The target is an HTH AraC/XylS-type domain-containing protein, with this sequence: MKLYIKNMVCSRCKMVVKSVFENIGIIPISVELGEVEVKNDIAEHQKKELIKQLRSIGFDLIDDKKSKVIDKIKTLIIDLVQNKSNNLKTNLSDYLSQELHQDYTTLSNLFSEVESTTIEKYFINQKIEKVKELIIYDELSLSEIAYSLNYSSVSHLSNQFKKTTGFSPTYFKNLKSIKRKQIEDL

The starting design is a minibinder of 63 residues: SLLKLFLYDMIKALENGPRYERRAAQRILRANGVILPTIKEKPDPEYTEKEIKEIYKNWKKLQ

Structure prediction before any mutation:
């Protein structure tokens, strides 16, 4: 079961939140910025105590309705990157607003408060992860990859790739066995 | 202590962080008893250098 936690914006926030869960008797599978995964469903009395202790130090547990919105944003972005990038007729903000029936400002604020990144940065990171896969698979040229992911040019893809990973796509391909793990951790 | 270092990181986020970090830091510092200049309803708390120094002093007083 995944729980979304508001205001987890730093590495030390992860340590503090982990401590709160452990004090309640819950050992999480993982704690990431905005996200805690636990093995089993949380009992109602544990959930009430968790909310109380999180709020006392400035965090909060995201309710089920908002959690579903965050999950849908991620699912829509991943699906867009994997299946639909070159067929998108509108910009990302209009697409999400139409699919989720909420204004983009509301979606953007919720996402950034929980995920400690913007929807736009999340989208770019998902596209760059796909570019890495396509480079390693080595069946498409950079020009073909740029087209499939709706980049305006090879230069646009290369600049964004370098901005995100610190390396050109060509340099990344040469280092793929060593640097792939490091780039995924950035 | 972990709490003291956590709150220090929050003051750094107020000083240098993007909007969502500054908002989170403001809420966290208040929840833990650090006195902040003027209670304001802001989506983007922006403190002056003088105000940041005052926040550090207030944080030190907790111990």
């Amino acid at each position: 079961m995944k729980l979304y936690i508001k205001n987890m914006v730093c590495s030390r926030c992860k340590m503090v939140v982990k401590s709160v869960f452990e004090n309640i008797g819950i050992i999480p599978i993982s704690v990431e910025l905005g996200e805690v995964e636990v093995k089993n469903d949380i009992a109602e009395h544990q959930k009430k105590e968790l909310i109380k202790q999180l709020r006392s130090i400035g965090f909060d547990l995201i309710d089920d309705k908002k959690s579903k919105v965050i999950d849908k944003i991620k699912t829509l972005i991943i699906d867009l990157v994997q299946n639909k990038s070159n067929n998108l007729k509108t910009n990302l903000s209009d697409y999400l607003s139409q699919e989720l029936h909420q204004d983009y400002t509301t979606l953007s604020n919720l996402f950034s408060e929980v995920e400690s990144t913007t929807i736009e940065k999340y989208f770019i990171n998902q596209k760059i992860e796909k570019v890495k896969e396509l480079i390693i698979y080595d069946e498409l040229s950079l020009s073909e990859i740029a087209y499939s992911l709706n980049y305006s040019s090879v230069s646009h893809l290369s600049n964004q790739f370098k901005k995100t990973t610190g390396f050109s796509p060509t340099y990344f391909k040469n280092l793929k066995s060593i640097k792939r793990k490091q780039i995924e951790d950035l | 202590s972990l709490l003291k270092l956590f709150l220090y990181d929050m003051i750094k986020a107020l000083e240098n962080g993007p909007r969502y970090e500054r908002r989170a830091a403001q809420r966290i510092l208040r929840a833990n008893g650090v006195i902040l200049p003027t209670i304001k309803e802001k989506p983007d708390p922006e403190y002056t250098e003088k105000e940041i120094k005052e926040i550090y002093k207030n944080w030190k007083k907790l111990q």

The site combines helix and loop. The target's helices supply Arg12, Cys13, Met15, Val16, Arg55, Ser56, Ile57 and Ser112, and its loops supply Lys6, Asn7, Val9, Cys10, Gly58, Phe59, Ser116 and Thr117. The binder meets this surface with its first two helices. Every structure and outcome we discuss is computed, and none is measured.

We begin with F6D+M10F+R27T, and predicted binding is much weaker. In the starting design, the binder's Phe6 rests against the target's Arg12, Cys13, Val16 and Phe59, its Met10 touches the target's Val9 and Cys10, and its Arg27 lies near the target's Lys6, positive charge beside positive charge. The variant has no reliable placement on the target. Putting charged aspartate into a largely nonpolar patch is a plausible cause, though the three mutations cannot be separated. The starting design remains the running best.

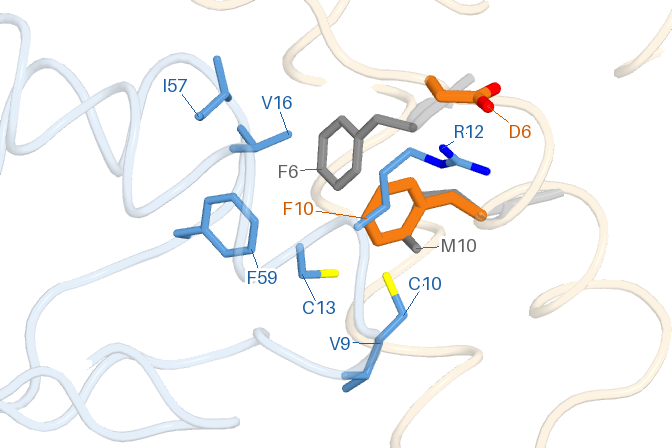
F6D and M10F are overlaid on the earlier pose near the target's Val9, Arg12, Val16 and Phe59, with old side chains gray, new ones orange and target residues blue. Each close-up shows one of several predicted models, with close polar atoms joined by dashes; the description keeps to bonds found in a majority of the models.

Next comes L2F+L5D+R23Y, which is predicted to be harmless but brings no gain. On the binder's first helix, Phe2 covers the target's Arg12, Met15 and Val16, as leucine did. Asp5 stays against the target's Arg12, although the backbone hydrogen bond made by Leu5 is gone. Binder position 23 makes no lasting contact with either side chain. We keep the starting design.

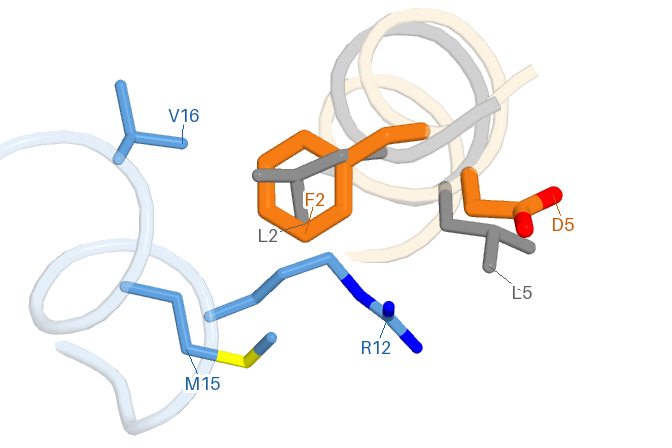
L2F and L5D are shown with the target's Arg12, Met15 and Val16.

With L2I+R27G+A31M, we get a poorer predicted binder, whose position on the target is uncertain. The mutations replace the binder's Leu2 beside the target's Met15 and Val16, its Arg27 beside the target's Lys6, and its Ala31 against the target's Ile57. Glycine removes a charge repulsion but tends to destabilize a helix, and methionine needs much more room than alanine. Either could contribute.

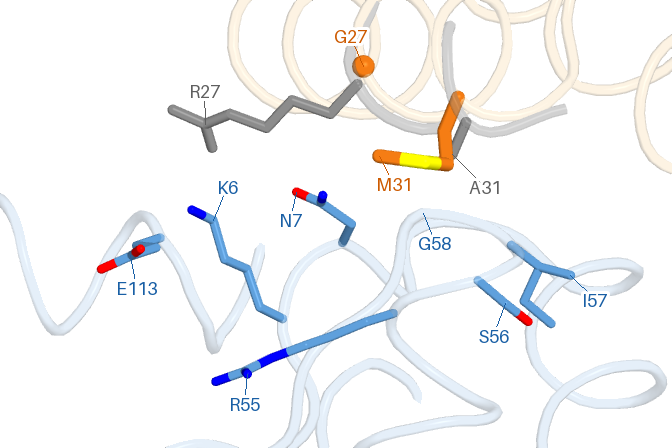
A31M and R27G appear with the target's Lys6, Asn7, Ile57 and Gly58.

The single mutation E21Y is computed to be unfavorable. Glu21, on the binder's second helix, lies against the target's Val9, and with tyrosine there the complex no longer has a dependable arrangement. Perhaps a rigid ring fits less easily than a flexible chain.

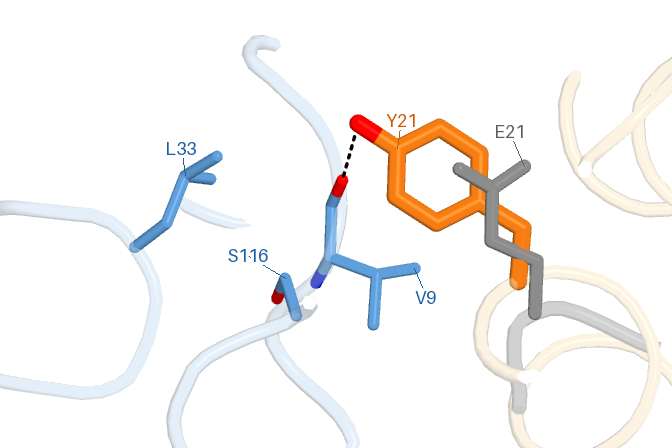
E21Y is drawn with the target's Val9, Leu33 and Ser116.

One position earlier, Y20G weakens predicted binding. The binder's Tyr20 leans on the target's Ser112 and Ser116 and forms a hydrogen bond to the backbone of Ser116. Glycine has no side chain to do either job, and the variant's placement becomes doubtful. The tyrosine appears to help hold this end of the interface, though glycine may also loosen the helix.

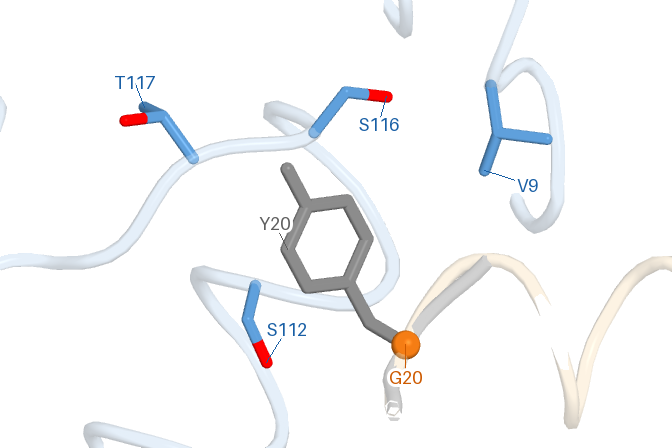
Y20G is superimposed on the earlier pose beside the target's Ser112, Ser116 and Thr117.

Now take A13L+R27E+E49S, which makes predicted binding much stronger. Where the binder's Arg27 faced a like charge, Glu27 forms a salt bridge with the target's Lys6 and a hydrogen bond to its Asn7. On the first helix, the binder's Leu13 reaches the target's Cys10, whereas alanine had no consistent partner, and the binder's Met10 gives up its own contact with that cysteine. Position 49, on the third helix, stays out of the interface.

Turning repulsion into attraction is an appealing explanation, and the added nonpolar surface may help too, but this step isolates neither. All three mutations are carried forward in the new running best.

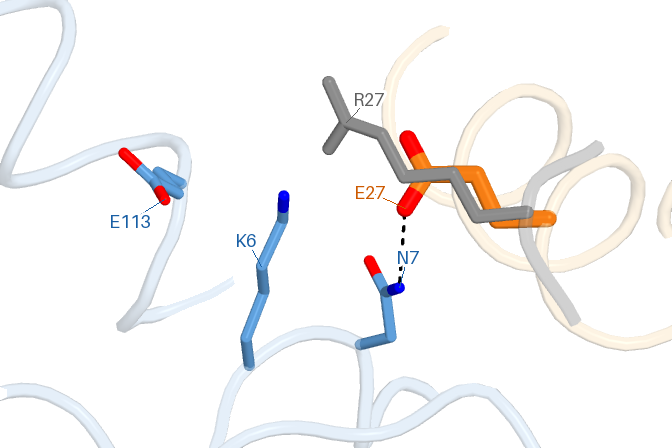
R27E is shown with the target's Lys6, Asn7 and Glu113.

On that background, F6M gives a better predicted binder. The binder's Met6 touches the target's Arg12, Cys13, Val16 and Phe59, just as phenylalanine did. However, the binder shifts on the target, and its Met10 regains contact with the target's Cys10. A slimmer nonpolar side chain may let the helix settle more comfortably than a ring allows. Met6 joins the running best.

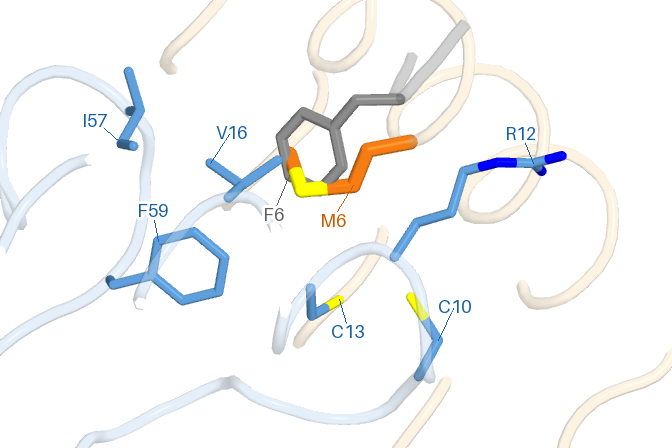
F6M is pictured among the target's Arg12, Cys13, Val16 and Phe59.

The following step, P18T+E21Q+E41V, leaves predicted binding about the same. Binder positions 18 and 41 are in loops and have no regular target partner before or after. Gln21 keeps glutamate's contact with the target's Val9, suggesting that the negative charge is dispensable here. The binder's Tyr20 also gains a hydrogen bond to the target's Asn109, with no evident net benefit. The running best is unchanged.

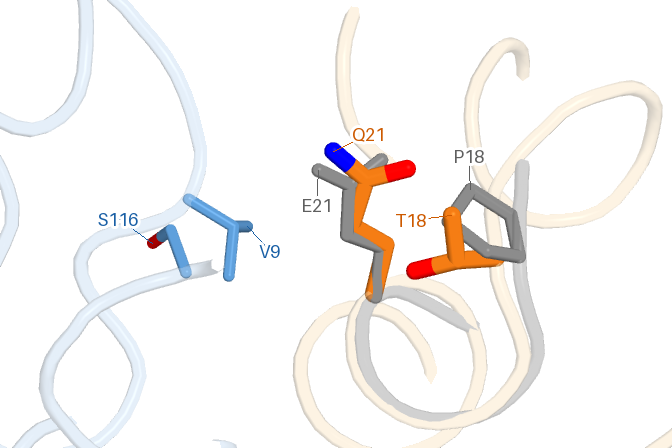
E21Q and P18T are shown with the target's Val9 and Ser116.

A24L comes next, and it is far inferior by the score. The binder's Ala24 sits against the target's Asn7 and Val9, and leucine touches the same residues. Elsewhere, the binder's Ala31 loses the target's Ile57, while its Leu3 picks that residue up. We can infer that space at position 24 is tight, and that extra bulk disturbs how the second helix lies.

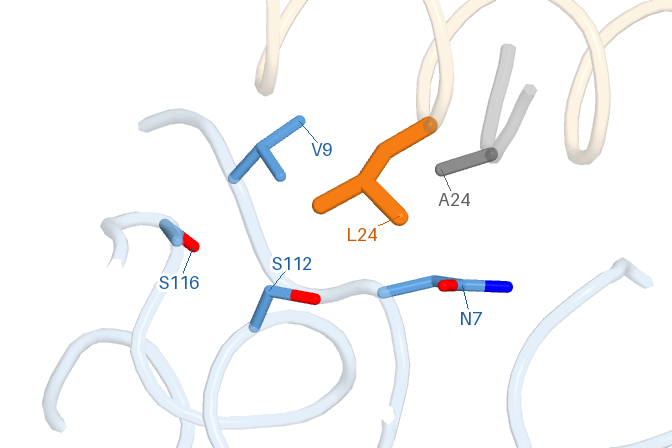
A24L is drawn with the target's Asn7, Val9, Ser112 and Ser116.

Taken alone, P18T is computed to be neutral. Neither proline nor threonine in this binder loop keeps a contact with the target, which fits the lack of an effect. Proline stays.

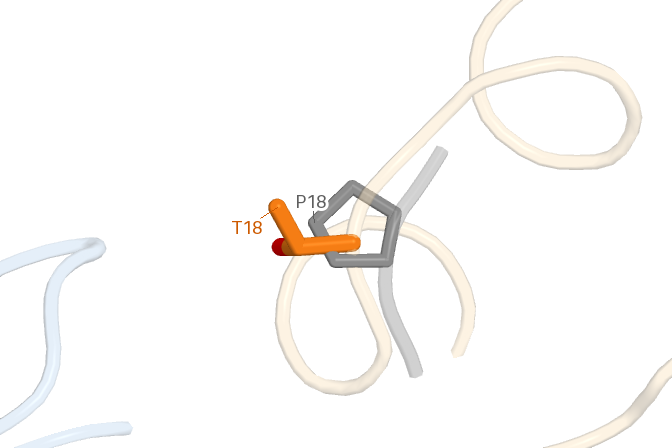
P18T is shown with no target residue near enough to draw.

For L13F+I28G+A31E, predicted binding is much weaker. In the running best, the binder's Leu13 now rests on the target's Val9, and phenylalanine extends that contact to Cys10. The binder's Ile28 fits against the target's Asn7, Gly58 and Phe59, whereas glycine only grazes Ile57 and Gly58. The binder's Glu31 keeps alanine's contact with the target's Ile57 and adds Gly58, bringing a charge to a nonpolar spot.

The binder also moves, and its Met10 loses the target's Cys10 and Cys13. Removing the isoleucine side chain probably costs useful packing, but its share of the decline is unknown.

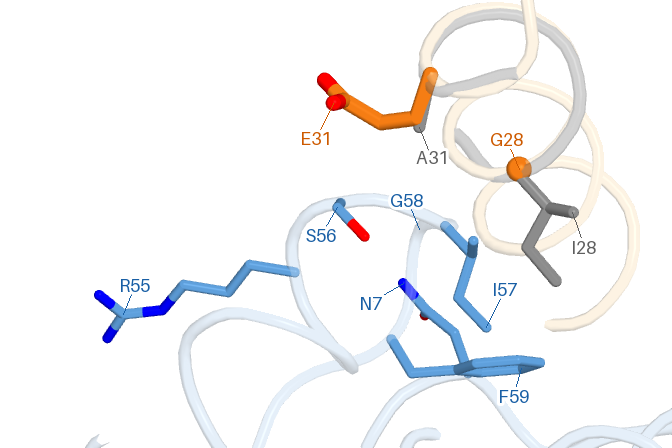
A31E and I28G appear with the target's Asn7, Ile57, Gly58 and Phe59.

We return to the first helix with M6L, which is about equal by the score. The binder's Leu6 keeps methionine's contacts with the target's Arg12, Cys13, Val16 and Phe59. The binder's Met10 lets go of the target's Cys10 at no apparent cost, so that contact is unlikely to explain the earlier gain from F6M. A medium-sized nonpolar side chain at position 6 seems to be what counts. We retain methionine.

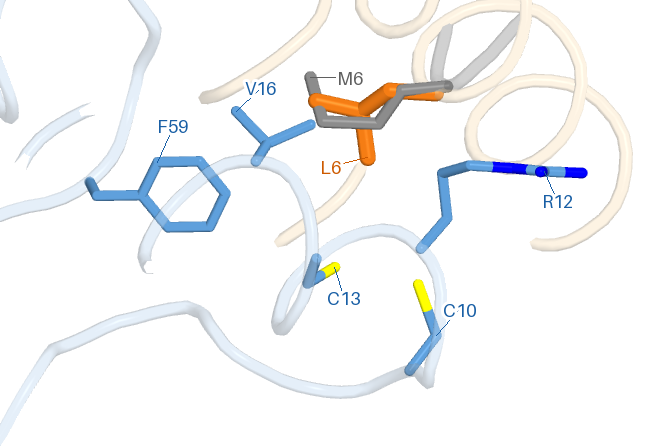
M6L is shown near the target's Arg12, Cys13, Val16 and Phe59, with the old binder overlaid on the new pose.

The combination L13F+A24Q+E27D is computed to be strongly unfavorable. The binder's Phe13 again adds the target's Cys10 to its contact with Val9. Its Gln24 stays against the target's Asn7 and Val9 and forms hydrogen bonds to the backbone of Ser112 and Glu113, while its Tyr20 gains the target's Thr118. But the binder's Asp27, one carbon shorter than glutamate, loses the salt bridge to the target's Lys6 and only brushes Asn7, without the hydrogen bond.

Insufficient reach at 27 and crowding at 24 are both reasonable suspects, and Phe13 cannot be cleared. Notice that new contacts need not add up to a better prediction.

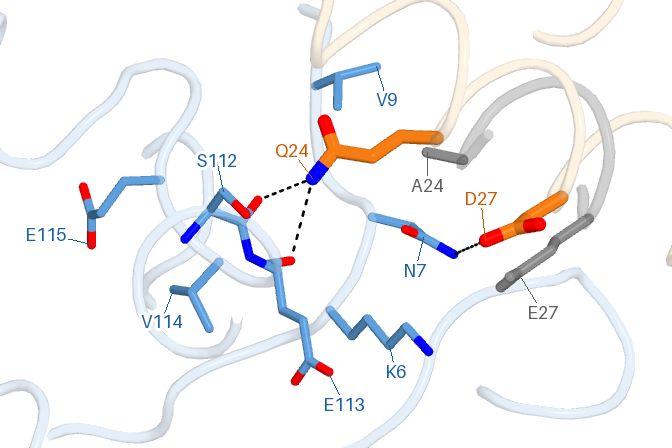
A24Q and E27D are drawn with the target's Lys6, Asn7, Val9, Ser112 and Glu113.

With R19K, predicted binding is essentially unchanged. This mutation on the binder's second helix preserves the positive charge, and neither side chain holds on to the target. Arginine stays.

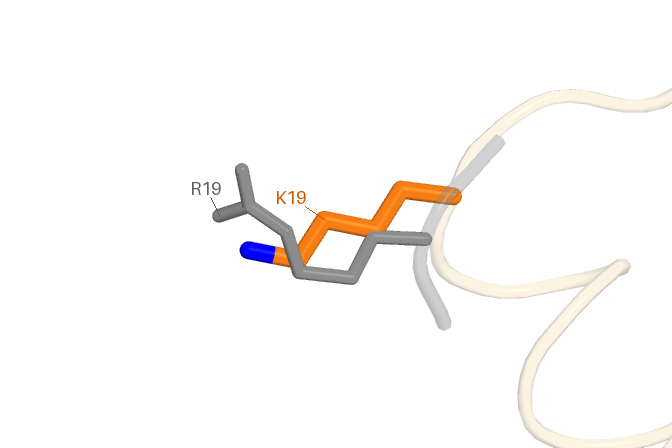
R19K is pictured without target residues, as none lies close enough.

E41V by itself is predicted to be harmless, with no advantage. It exchanges a charged residue for a nonpolar one in a binder loop, where neither engages the target. The running best keeps glutamate.

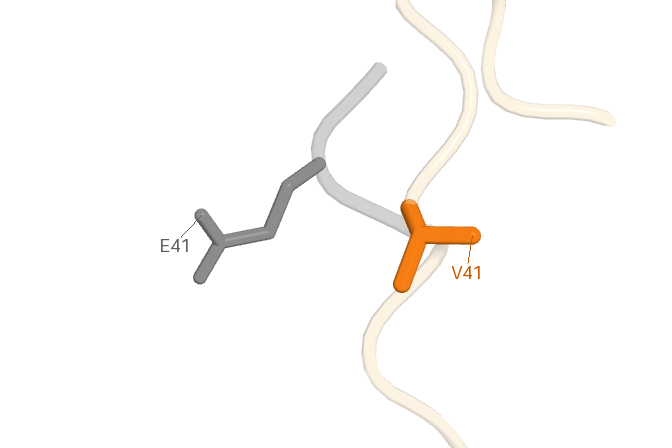
E41V is shown with no target residue in drawing range.

Then L13W+I28Y+A31V gives a much poorer predicted binder. All three mutations enlarge side chains at the interface: the binder's Leu13 by the target's Val9, its Ile28 by the target's Asn7, Gly58 and Phe59, and its Ala31 by the target's Ile57. No trustworthy arrangement of the complex emerges. Overcrowding is a likely reason, although we cannot assign it to one position.

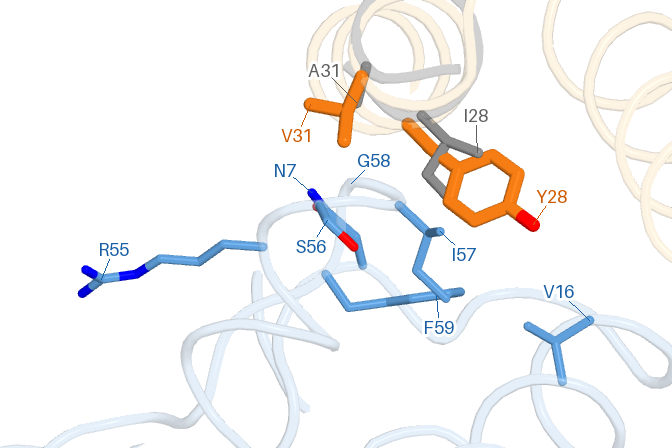
I28Y and A31V are overlaid on the earlier pose near the target's Asn7, Ile57, Gly58 and Phe59.

M10W is predicted to be very harmful. The binder's Met10 lies against the target's Val9, Cys10 and Cys13. Tryptophan keeps Val9 and Cys13 but trades Cys10 for Asn7, and the binder's Ala24 loses its contact with the target's Val9. The large indole ring seems to intrude where the second helix meets the target. Methionine stays.

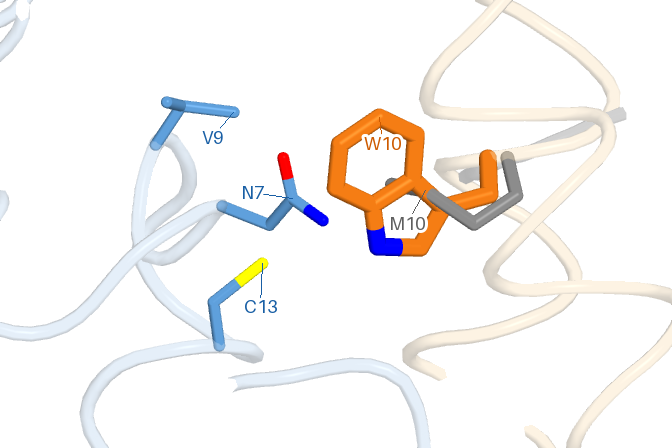
M10W is shown beside the target's Asn7, Val9 and Cys13, with the old binder superimposed on the new pose.

With L3Y+M6Y+E21K, predicted binding is weaker. Binder position 3 only skims the target's Val16 and Ile57, whether leucine or tyrosine, and Lys21 keeps glutamate's contact with the target's Val9. The binder's Tyr6 retains the target's Arg12, Val16 and Phe59 and forms a hydrogen bond to the backbone of Ile57, but loses Cys13. The binder's Tyr20 gains the target's Thr117 and Thr118. The decline fits a preference for a slimmer residue at position 6, though these contacts do not settle which mutation is responsible.

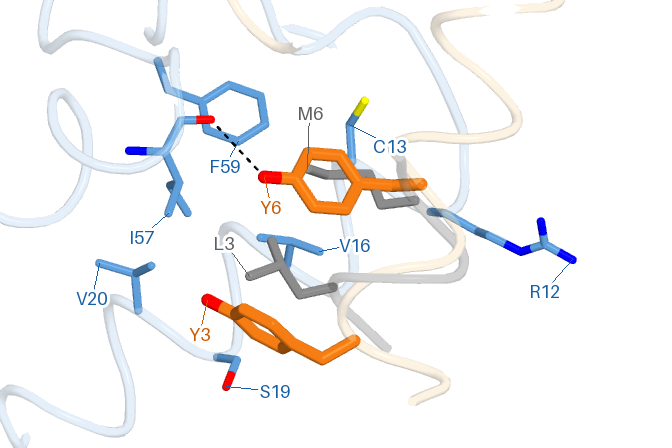
M6Y and L3Y appear with the target's Arg12, Cys13, Val16, Ile57 and Phe59.

The best design overall therefore carries F6M+A13L+R27E+E49S. It is a far better predicted binder than the starting design, and its interface is modelled with confidence. Its sequence is: SLLKLMLYDMIKLLENGPRYERRAAQEILRANGVILPTIKEKPDPEYTSKEIKEIYKNWKKLQ

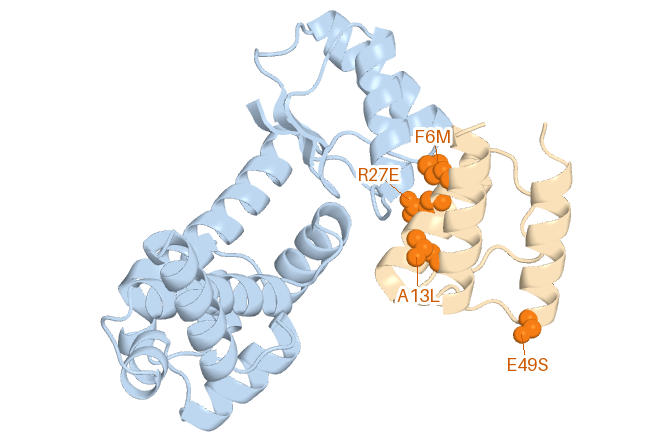
The whole final complex is shown with the target pale blue, the binder pale orange and the side chains that differ from the start as orange spheres.

So what does this target want? On the binder's first helix, the predictions favor methionine or leucine at position 6, against the target's Arg12, Cys13, Val16 and Phe59. They favor methionine over tryptophan at 10, beside the target's Val9, Cys10 and Cys13. The best design also has Leu13 on the target's Val9, Leu2 on its Met15 and Val16, and Leu5 and a salt-bridging Asp9 at its Arg12, though their individual contributions are untested.

On the second helix, the predictions favor tyrosine at 20 against the target's Ser112 and Ser116, glutamate or glutamine at 21, and a small alanine at 24 beside the target's Asn7 and Val9. With support only from combined mutations, they also favor glutamate at 27, long enough to reach the target's Lys6 and Asn7, isoleucine at 28 against its Gly58 and Phe59, and alanine at 31 against its Ile57. The binder's Asn32, never varied, adds a hydrogen bond to the backbone of that isoleucine.

The clearest things to avoid are tryptophan at binder position 10, leucine at 24, tyrosine at 21 and glycine at 20, while the mutations tried at 18, 19 and 41 make little difference. Overall, the predictions favor moderately sized nonpolar side chains at the center, with complementary charges facing the target's Lys6 and Arg12.